The target is a putative sensory transduction regulator from Micrococcales.

Target sequence: MKGLPLRRRAGEPEPSGPVPIPLTRARIAAFLDGEGYKHVMDDDGDLAASWNGNPFWIIVSGELEEVLQVRGRWATTAPVDARTSLLHVVNGWNRDRFWPKAYVREEGGRLALYGEWSTDLAHGVTDDQLARFVLTGLATTLQLFDHVAATLPPPDVPDAG

Starting binder: PTYDPNETPDERTDRLLTEEIAELKRQIFAILDNPDDQPLTPEERAEAEALLERVAAVKAALKAHRRAARRRAGR

Backbone model:
Amino acid sequence: MKGLPLRRRAGEPEPSGPVPIPLTRARIAAFLDGEGYKHVMDDDGDLAASWNGNPFWIIVSGELEEVLQVRGRWATTAPVDARTSLLHVVNGWNRDRFWPKAYVREEGGRLALYGEWSTDLAHGVTDDQLARFVLTGLATTLQLFDHVAATLPPPDVPDAG
Amino acid sequence: PTYDPNETPDERTDRLLTEEIAELKRQIFAILDNPDDQPLTPEERAEAEALLERVAAVKAALKAHRRAARRRAGR
């Protein structure tokens, strides 16, 4: 006979709660599928998606594949002469907000804005925690983009303006 | 133009391949946009996967180009 299951006193509710297990790309993809979110795994092994025209990547990184990252790129780029204004807004954001970290990259002669939310999951993660982390990374990064859009001029403002 | 030659031929090839990758990725992300929480259709998935194969091919060409350009510069 196989071993007996753990016994509980009659009438006592069963303990419930998921056990943390290792982070994997398959678990992230399953979460996205469950939400009905469009995604593909790209050629770098990252899960690619988009919200409101903003590209997003959901990334497993770290030497032991223990780090979850949610990265978004603002759909709008800025001209390079807006660098000081954009960096001022970004610095204020990073000073005043927990998430995401915000940074600017020069790409193709224009400025791109990124938001990136990251966490160390070396001790595993439950499905509910994973869902919360991914949704937090998405939501806070979209809030960053809305904030910058409300603070900076429209994308086609002339240099002389 | 002759007044402002910013690129060698190797730099131009690098830029054009890099720009092709960026354009292919833009097309992929347009397919992936989530305005209504609906999964990809089979047609959309096939299109996105075909574009990803093209990205991989162009990345391989860029890598080979950069290797060859380094060998030319090493002479």
């Amino acid at each position: 006979m196989k071993g007996l299951p753990l016994r509980r006193r009659a009438g006592e509710p069963e303990p419930s709660g998921p056990v943390p297990i290792p982070l994997t790309r398959a678990r992230i993809a399953a979460f996205l599928d469950g939400e009905g979110y469009k995604h593909v795994m790209d050629d770098d092994g990252d899960l690619a998606a988009s919200w409101n025209g903003n590209p997003f990547w959901i990334i497993v990184s770290g030497e032991l594949e223990e780090v979850l990252q949610v990265r978004g790129r603002w759909a709008t780029t800025a001209p390079v002469d807006a660098r000081t204004s954009l960096l001022h807004v970004v610095n204020g954001w990073n000073r005043d907000r927990f998430w995401p970290k915000a940074y600017v990259r020069e790409e193709g002669g224009r400025l791109a804005l990124y938001g990136e939310w990251s966490t160390d999951l070396a001790h595993g993660v439950t499905d509910d925690q994973l869902a919360r982390f991914v949704l937090t990374g998405l939501a806070t990064t979209l809030q960053l983009f809305d904030h910058v859009a409300a603070t900076l001029p429209p994308p086609d403002v002339p240099d002389a303006g | 133009p002759t007044y402002d030659p910013n690129e060698t031929p190797d730099e131009r090839t690098d830029r054009l391949l890099t720009e092709e990758i960026a354009e292919l990725k833009r097309q992929i992300f347009a397919i992936l946009d989530n305005p209504d929480d609906q999964p990809l259709t089979p047609e959309e998935r096939a299109e996105a996967e075909a574009l990803l194969e093209r990205v991989a091919a162009v990345k391989a060409a860029l890598k080979a180009h950069r290797r060859a350009a380094r060998r030319r510069a090493g002479r």

All structures and changes in binding described here came from computation, not from measurement.

## Variant 1

The first variant combined F29L, I31N and Q38F. In the binder's first helix, Phe29 rested against the target's Ala48, Ala49, Pro55 and Trp57, while Ile31 grazed the target's Lys38. The binder's loop residue Gln38 formed a backbone hydrogen bond with the target's Gly36.

Under these substitutions, predicted binding was much worse, and the starting design was kept. No reliable complex emerged. Leucine may cover this nonpolar patch less fully than an aromatic ring, although any of the three changes could have been responsible.

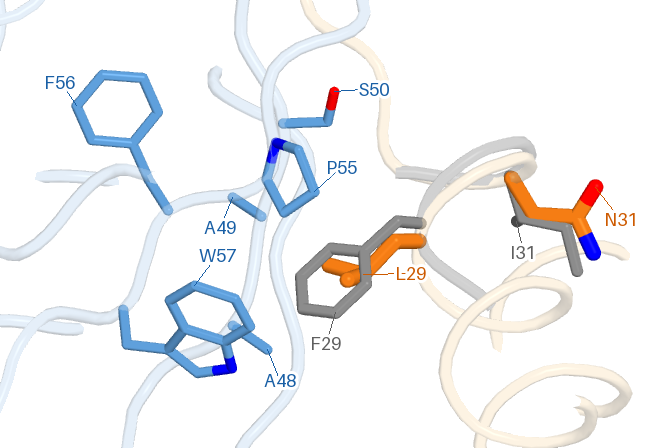
F29L and I31N near the target's Ala48, Ala49, Pro55 and Trp57, with old side chains gray, new ones orange and target residues blue. Throughout, dashed lines are the polar contacts of just the one model drawn; some don't hold up in repeat predictions, and the text doesn't count them.

## Variant 2

Next came D33Q, R45V and V55A. The loop residue Asp33 hydrogen-bonded to the target's Ser50 and to the backbone of its Lys38, Asn52 and Gly53. In the second helix, Arg45 brushed the target's His39 and Val40, and Val55 its Asp43.

The computed effect on binding was strongly unfavorable. The binder could not be placed with confidence. Glutamine may have disturbed the loop's hydrogen bonds, and both helix positions lost reach.

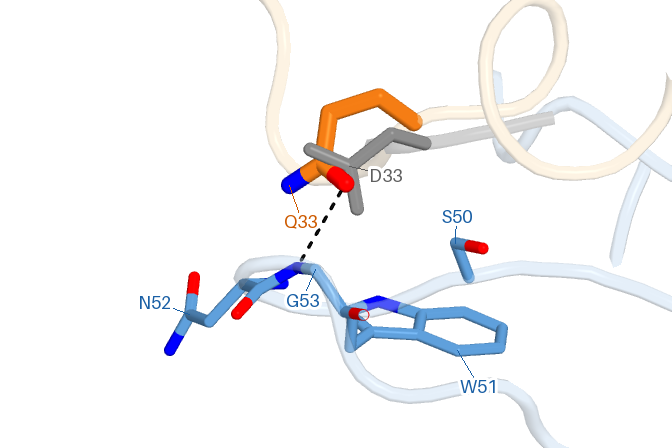
D33Q beside the target's Ser50, Trp51, Asn52 and Gly53.

## Variant 3

F29H changed the ring on the nonpolar patch. With it came D37E, at a loop residue touching the target's Tyr37, and L52I, at a second-helix residue lying against the target's Val40 and Asp42.

These substitutions rendered the binder less sticky in the prediction, and its position was uncertain. Histidine is aromatic but smaller and more polar than phenylalanine, so it plausibly suited the patch less well.

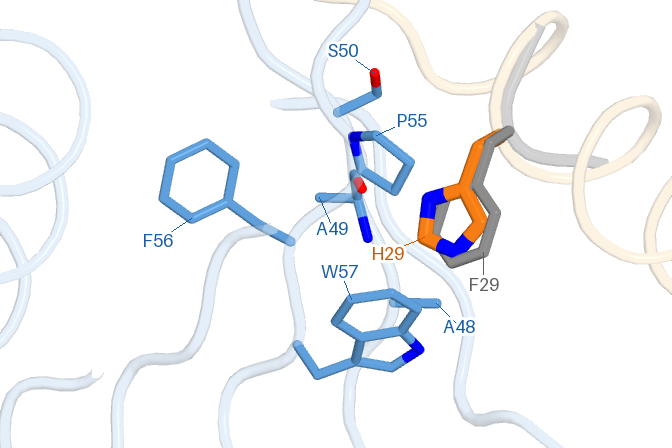
F29H with the target's Ala48, Ala49, Pro55 and Trp57.

## Variant 4

This variant carried R26D, D33G and N34M. Arg26, in the first helix, had no lasting contact with the target. Asp33 made its hydrogen bonds around the target's Ser50, while Asn34 lay against the target's Tyr37, Lys38 and Trp51 and hydrogen-bonded to the backbone of Lys38 and Ser50.

With these introduced, the model showed much tighter binding, and all three were carried forward in the best design so far. Gly33 and Met34 only skimmed the target's Ser50 and Lys38, respectively, and the binder's Leu32 lost its backbone bond to Ser50. The target's Lys38 instead gained a contact with Leu32, a salt bridge with Asp36 and a hydrogen bond to the backbone of Gln38. The binder's Asp26 came just within reach of the target's Arg73, so reversing that charge may have helped, but no substitution was tested alone.

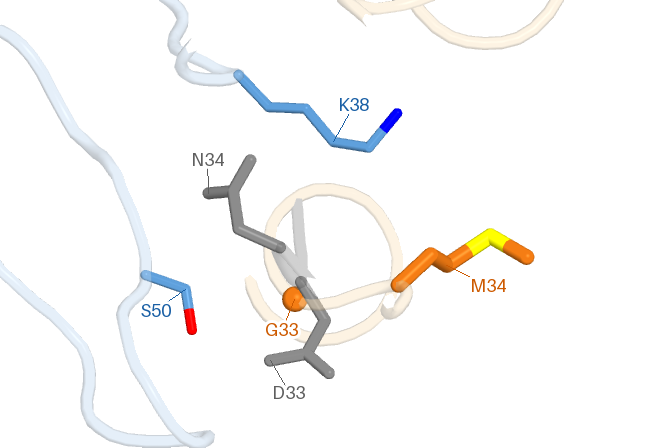
N34M and D33G near the target's Lys38 and Ser50, with the two designs superimposed.

## Variant 5

G33E and M34N changed the two loop residues that now touched the target only lightly. They came with A64V, at a second-helix position with no regular target contact.

Under this combination, modelled binding was worse, and variant 4 remained the best design so far. Glu33 hydrogen-bonded to the target's Ser50 and the backbone of its Asn52 and Gly53, Asn34 recovered its original contacts, and Leu32 regained its backbone bond. Leu32 and Gln38 let go of the target's Lys38, and Val64 stayed clear of the target. These contacts did not readily explain the decline.

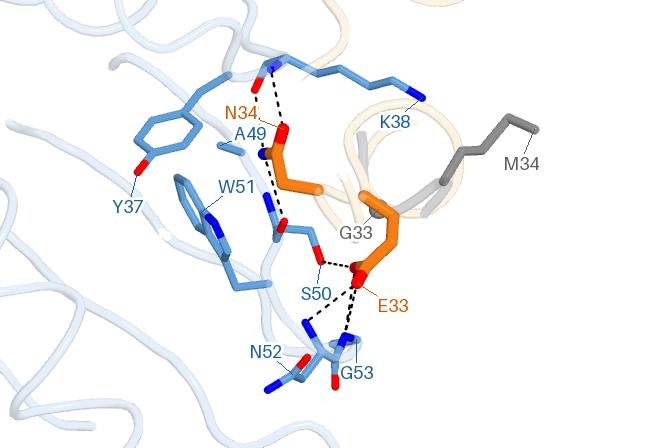
M34N and G33E near the target's Tyr37, Lys38 and Ser50 to Gly53, with the two designs superimposed.

## Variant 6

The substitutions were I28P, L32Q and M34Y. Ile28 grazed the target's Val40 and Met34 its Lys38. Leu32, at the end of the first helix, nestled against the target's Lys38, His39, Val40, Ala48 and Ala49.

The predicted verdict was strongly unfavorable, with no dependable binding arrangement. Proline tends to break a helix, and glutamine put a polar group on a largely nonpolar surface. Either could have sufficed.

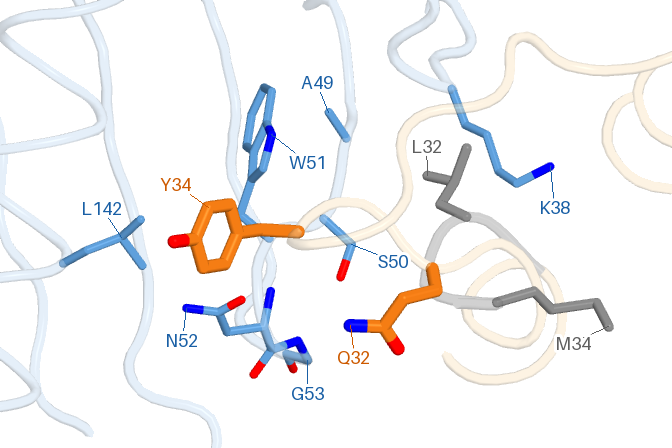
L32Q and M34Y near the target's Lys38, Ala49, Ser50 and Trp51, with the two designs superimposed.

## Variant 7

L40D, L52R and V55Y replaced three aliphatic residues. The binder's Leu40, in the loop, leaned on the target's Lys38, Leu52 on its Val40 and Asp42, and Val55 just reached its Asp43.

The binder was predicted to be far less sticky, and no clear complex formed. Both new charges looked complementary to nearby target residues, but the leucines' nonpolar contacts may have been worth more.

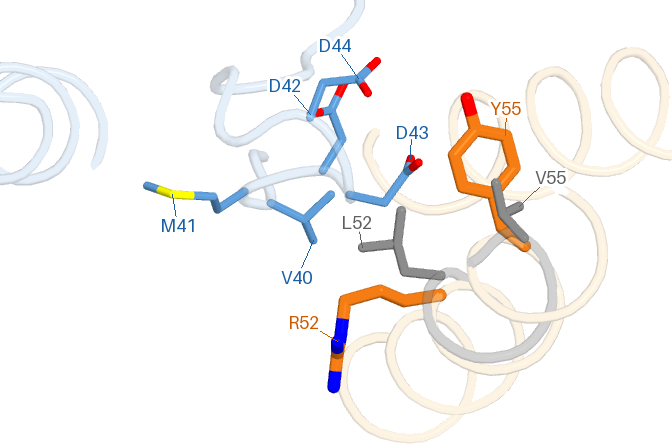
L52R and V55Y along the target's Val40 to Asp44, with the two designs superimposed.

## Variant 8

Here the changes were D36E, L40S and K59R. The binder's Asp36 and Leu40 both engaged the target's Lys38, and Lys59, in the second helix, formed salt bridges with the target's Asp43 and Asp44.

Introducing them gave much looser predicted binding and an unresolved placement. Two substitutions preserved charge but altered geometry, while serine removed most of a nonpolar side chain. Their effects could not be separated.

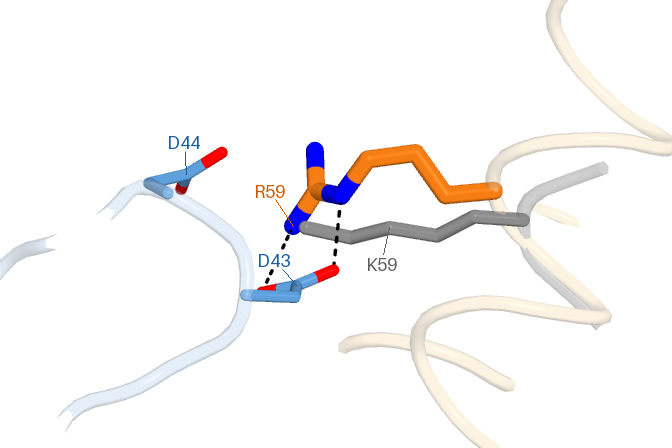
K59R opposite the target's Asp43 and Asp44.

## Variant 9

This variant tried D36N, A48V and L52M. Asp36 paired with the target's Lys38, while the binder's Ala48 lightly touched the target's Val40, against which Leu52 also sat.

Under these changes, computed binding was much worse. Asn36 contacted the target's Tyr37 and Lys38 and hydrogen-bonded to the latter's backbone. Val48 pressed against the target's Val40, Met52 kept leucine's partners, and Asp26 gained a salt bridge with the target's Arg73. However, the salt bridge at position 36 was gone, as was the hydrogen bond from the binder's Arg45 to the target's His39 backbone. Those losses may have outweighed the gains.

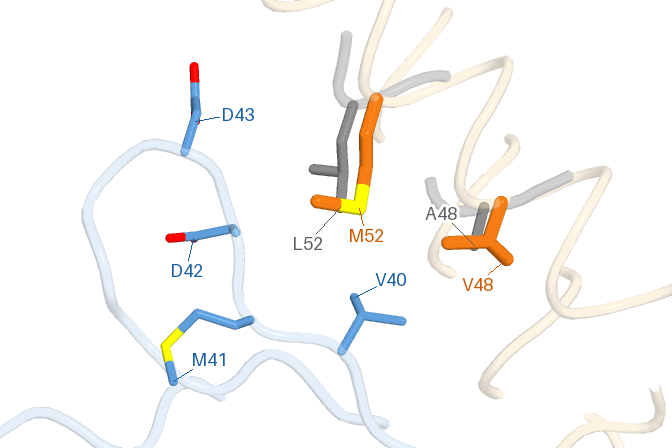
L52M and A48V beside the target's Val40 to Asp43.

## Variant 10

L32K, A48S and L52M altered three binder residues that all touched the target's Val40, with Leu32 also covering the target's Ala48 and Ala49.

The call on predicted binding was strongly unfavorable, and no trustworthy complex was found. Met52 had been compatible with docking in variant 9, which cast more suspicion on the other two. Lys32 in particular would have set a charge against nonpolar residues and near the target's own Lys38.

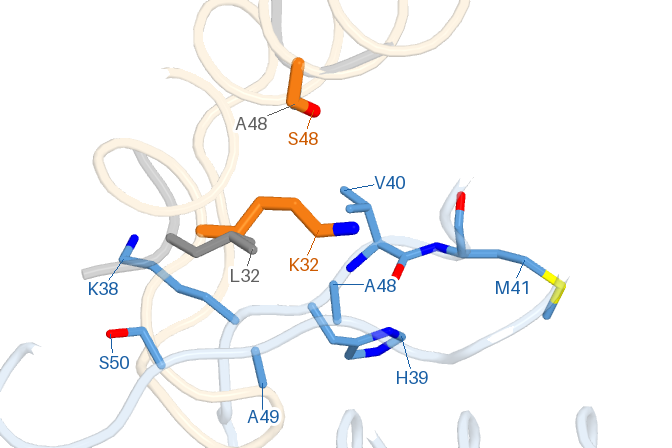
L32K and A48S near the target's Lys38, Val40, Ala48 and Ala49, with the two designs superimposed.

## Variant 11

The next set was K25H, E44K and A48K. Lys25, in the first helix, had no persistent target contact. In the second helix, Glu44 formed a salt bridge with the target's Lys38, and Ala48 sat at the edge of its Val40.

The set made the binder much less sticky in the model, with no settled position. Lys44 probably turned an attraction into a repulsion, and Lys48 added further positive charge nearby.

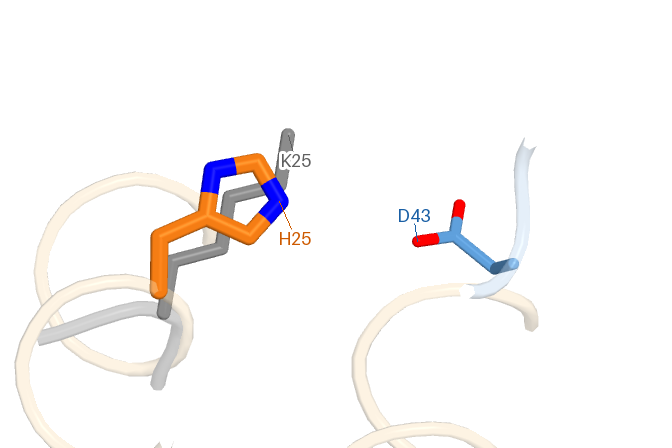
K25H with the target's Asp43, the two designs superimposed.

## Variant 12

D26Q, L52K and V55N were made together. Asp26 and Val55 had marginal contacts with the target's Arg73 and Asp43, respectively, and Leu52 lay against its Val40 and Asp42.

Once these were introduced, predicted binding was far looser, and the docking was unreliable. As in variant 7, a positive charge at position 52 may have been a poor exchange for leucine. Neutralizing Asp26 could also have contributed.

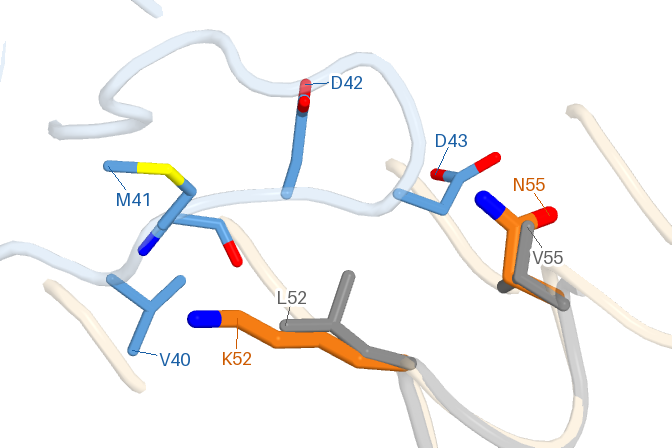
L52K and V55N beside the target's Val40 to Asp43, with the two designs superimposed.

## Variant 13

This variant combined D36E, E44N and V55I. The binder's Asp36 and Glu44 each formed a salt bridge with the target's Lys38, and Val55 brushed its Asp43.

Under these substitutions, binding was predicted to be worse. Neither Glu36 nor Asn44 held on to the target, Ile55 stayed marginal, and Arg45 again lost its bond to the target's His39. Asp26 paired with the target's Arg73, and the Met34 backbone bonded to its Lys38, but these apparently did not compensate. Keeping the charge at position 36 had not kept the salt bridge.

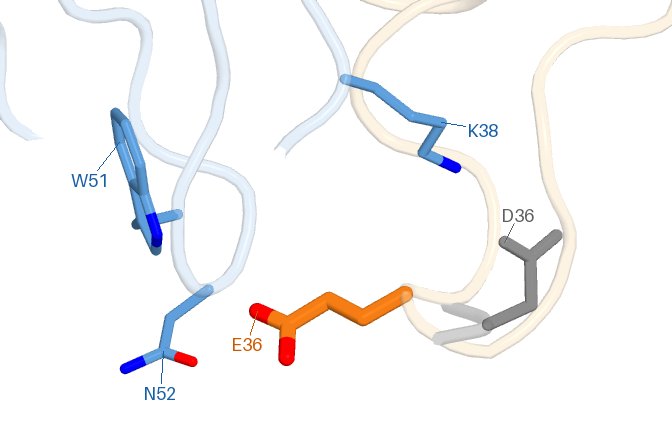
D36E near the target's Lys38, Trp51 and Asn52.

## Variant 14

The substitutions were T2L, F29I and D36Q. Thr2, near the N-terminus, was not a regular part of the interface. Phe29 covered the patch around the target's Pro55 and Trp57, and Asp36 paired with its Lys38.

The computed result was strongly unfavorable, without a credible complex. Isoleucine probably could not reproduce the ring's broad, flat contact, and glutamine could not form a salt bridge.

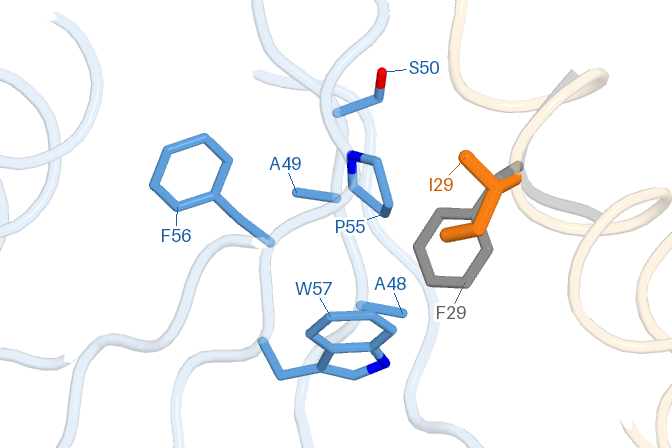
F29I with the target's Ala48, Ala49, Pro55 and Trp57.

## Variant 15

L32F enlarged the residue lying against the target's Val40, Ala48 and Ala49. It came with P39K, at a loop residue skirting the target's Gly36 and Lys38, and R45H, at the residue bonded to the target's His39 backbone.

The binder became far less sticky in the prediction, and its placement was doubtful. Phenylalanine may have been too bulky, the new lysine may have repelled the target's Lys38, and histidine lacked arginine's reach.

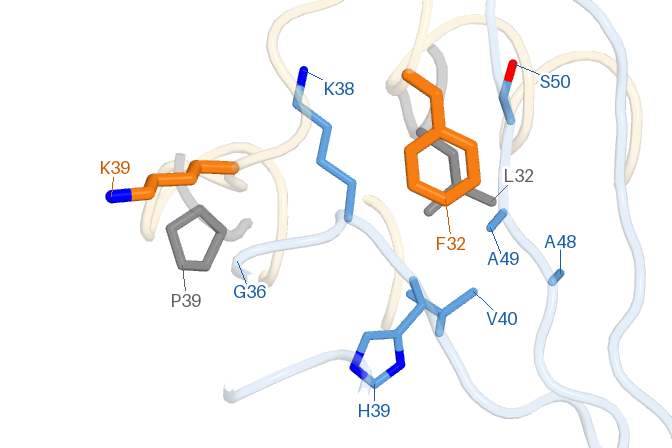
L32F and P39K near the target's Gly36, Lys38, Val40, Ala48 and Ala49.

## Variant 16

L32A, R45K and K59F touched three separate contacts: Leu32 against the target's Val40 and its neighbors, Arg45 with the target's His39, and Lys59 with its Asp43 and Asp44.

With these in place, modelled binding was much looser, and no convincing arrangement remained. Alanine would have left a gap at position 32, while phenylalanine offered no charge to the two aspartates.

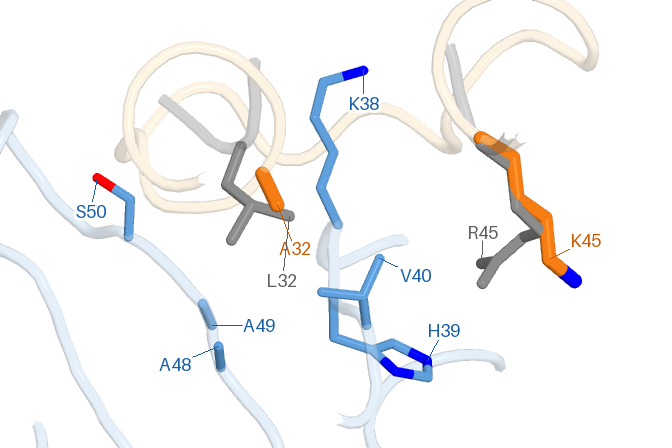
L32A and R45K near the target's Lys38, His39, Val40, Ala48 and Ala49, with the two designs superimposed.

## Variant 17

This variant carried I31M, A56I and K59G. Ile31 and Ala56 made slight contact with the target's Lys38 and Asp43, respectively, while Lys59 bridged its Asp43 and Asp44.

Under these changes, predicted binding was far worse, and the complex was poorly defined. Glycine removed the side chain behind both salt bridges and may also have weakened the second helix.

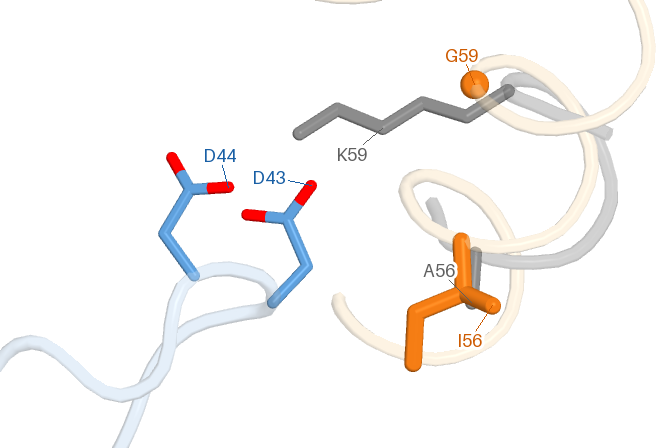
K59G and A56I beside the target's Asp43 and Asp44.

## Variant 18

G33E, M34N and P35Q changed three consecutive loop residues, still on the background of variant 4. Gly33 and Met34 skimmed the target's Ser50 and Lys38, and Pro35 had no consistent target contact.

The predicted effect was favorable, and this became the best design so far. Glu33 lay against the target's Ser50, Trp51 and Asn52, hydrogen-bonding to Ser50 and the backbone of Asn52 and Gly53. Asn34 regained its original contacts, and Leu32 and Gln38 recovered their backbone bonds to the target's Ser50 and Gly36. Leu32 and Glu44 lost their hold on the target's Lys38.

Variant 5 had shared G33E and M34N yet fared worse, so the difference lay in gaining P35Q, omitting A64V, or both. Gln35 did not engage the target, but removing proline may have let the loop settle more comfortably.

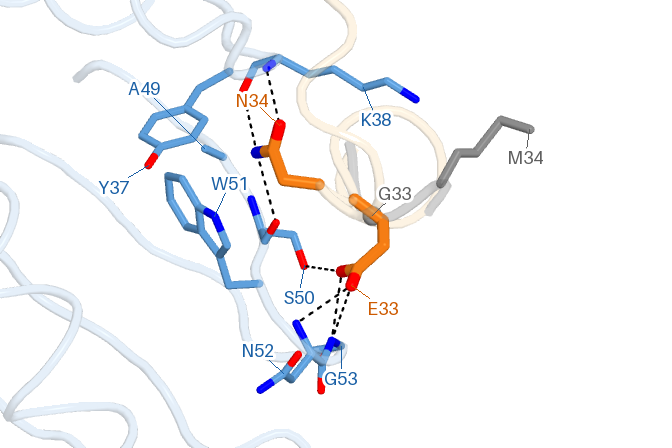
M34N and G33E near the target's Tyr37, Lys38 and Ser50 to Gly53, with the two designs superimposed.

## Variant 19

F29L, E33Q and R45Q were made on variant 18. Phe29 covered the nonpolar patch, Glu33 bonded around the target's Ser50, and Arg45 reached its His39 backbone.

These rendered the binder much less sticky in the model, and it could not be positioned reliably. The smaller Leu29, neutral Gln33 and shorter Gln45 could each have weakened a contact.

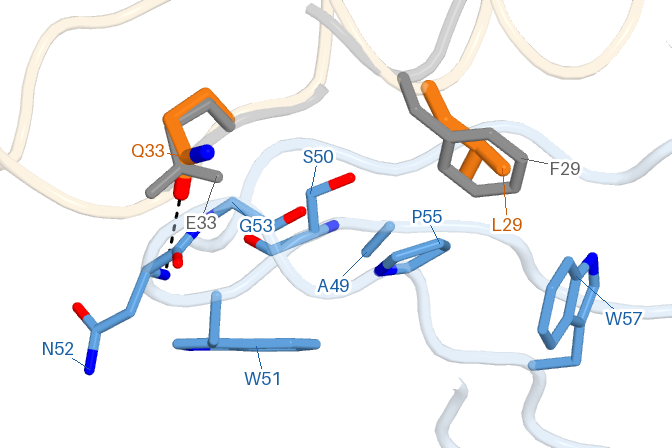
F29L and E33Q near the target's Ser50, Asn52, Gly53, Pro55 and Trp57.

## What the target wants

Variant 18 was the best design overall. It differed from the start by R26D, D33E and P35Q, and was predicted to bind far better, through a confidently modelled interface.

Final binder: PTYDPNETPDERTDRLLTEEIAELKDQIFAILENQDDQPLTPEERAEAEALLERVAAVKAALKAHRRAARRRAGR

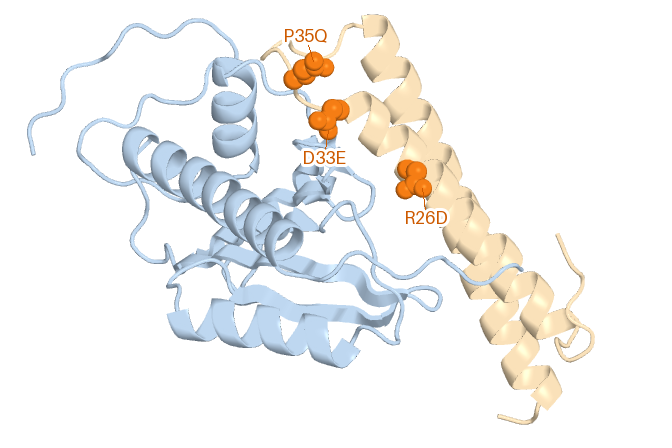
The whole final complex, with the target pale blue, the binder pale orange and the side chains that differ from the start as orange spheres.

Because substitutions always came in threes, the preferences at single positions are inferences. The predictions favored three nonpolar anchors on the binder: an aromatic Phe29 over the target's Ala48, Ala49, Pro55 and Trp57, a medium-sized Leu32 against its Val40 and the same alanines, and Leu52 against its Val40 and Asp42. Every variant that replaced one of them fared worse.

In the binder's loop, the predictions favored Glu33 and Asn34, alongside Gln35, hydrogen-bonding around the target's Ser50 and the nearby backbone, with Leu40 resting on the target's Lys38. This region allowed more than one solution, since Gly33 and Met34 also appeared in an improved design. Elsewhere they favored a positive Lys59 facing the target's Asp43 and Asp44, a long Arg45 reaching its His39 backbone, and possibly an acidic residue at position 26, near its Arg73.

The changes to avoid, by these predictions, were resizing the nonpolar anchors or making them polar, removing the charge at position 59, and losing acidic groups or adding positive ones near the target's Lys38.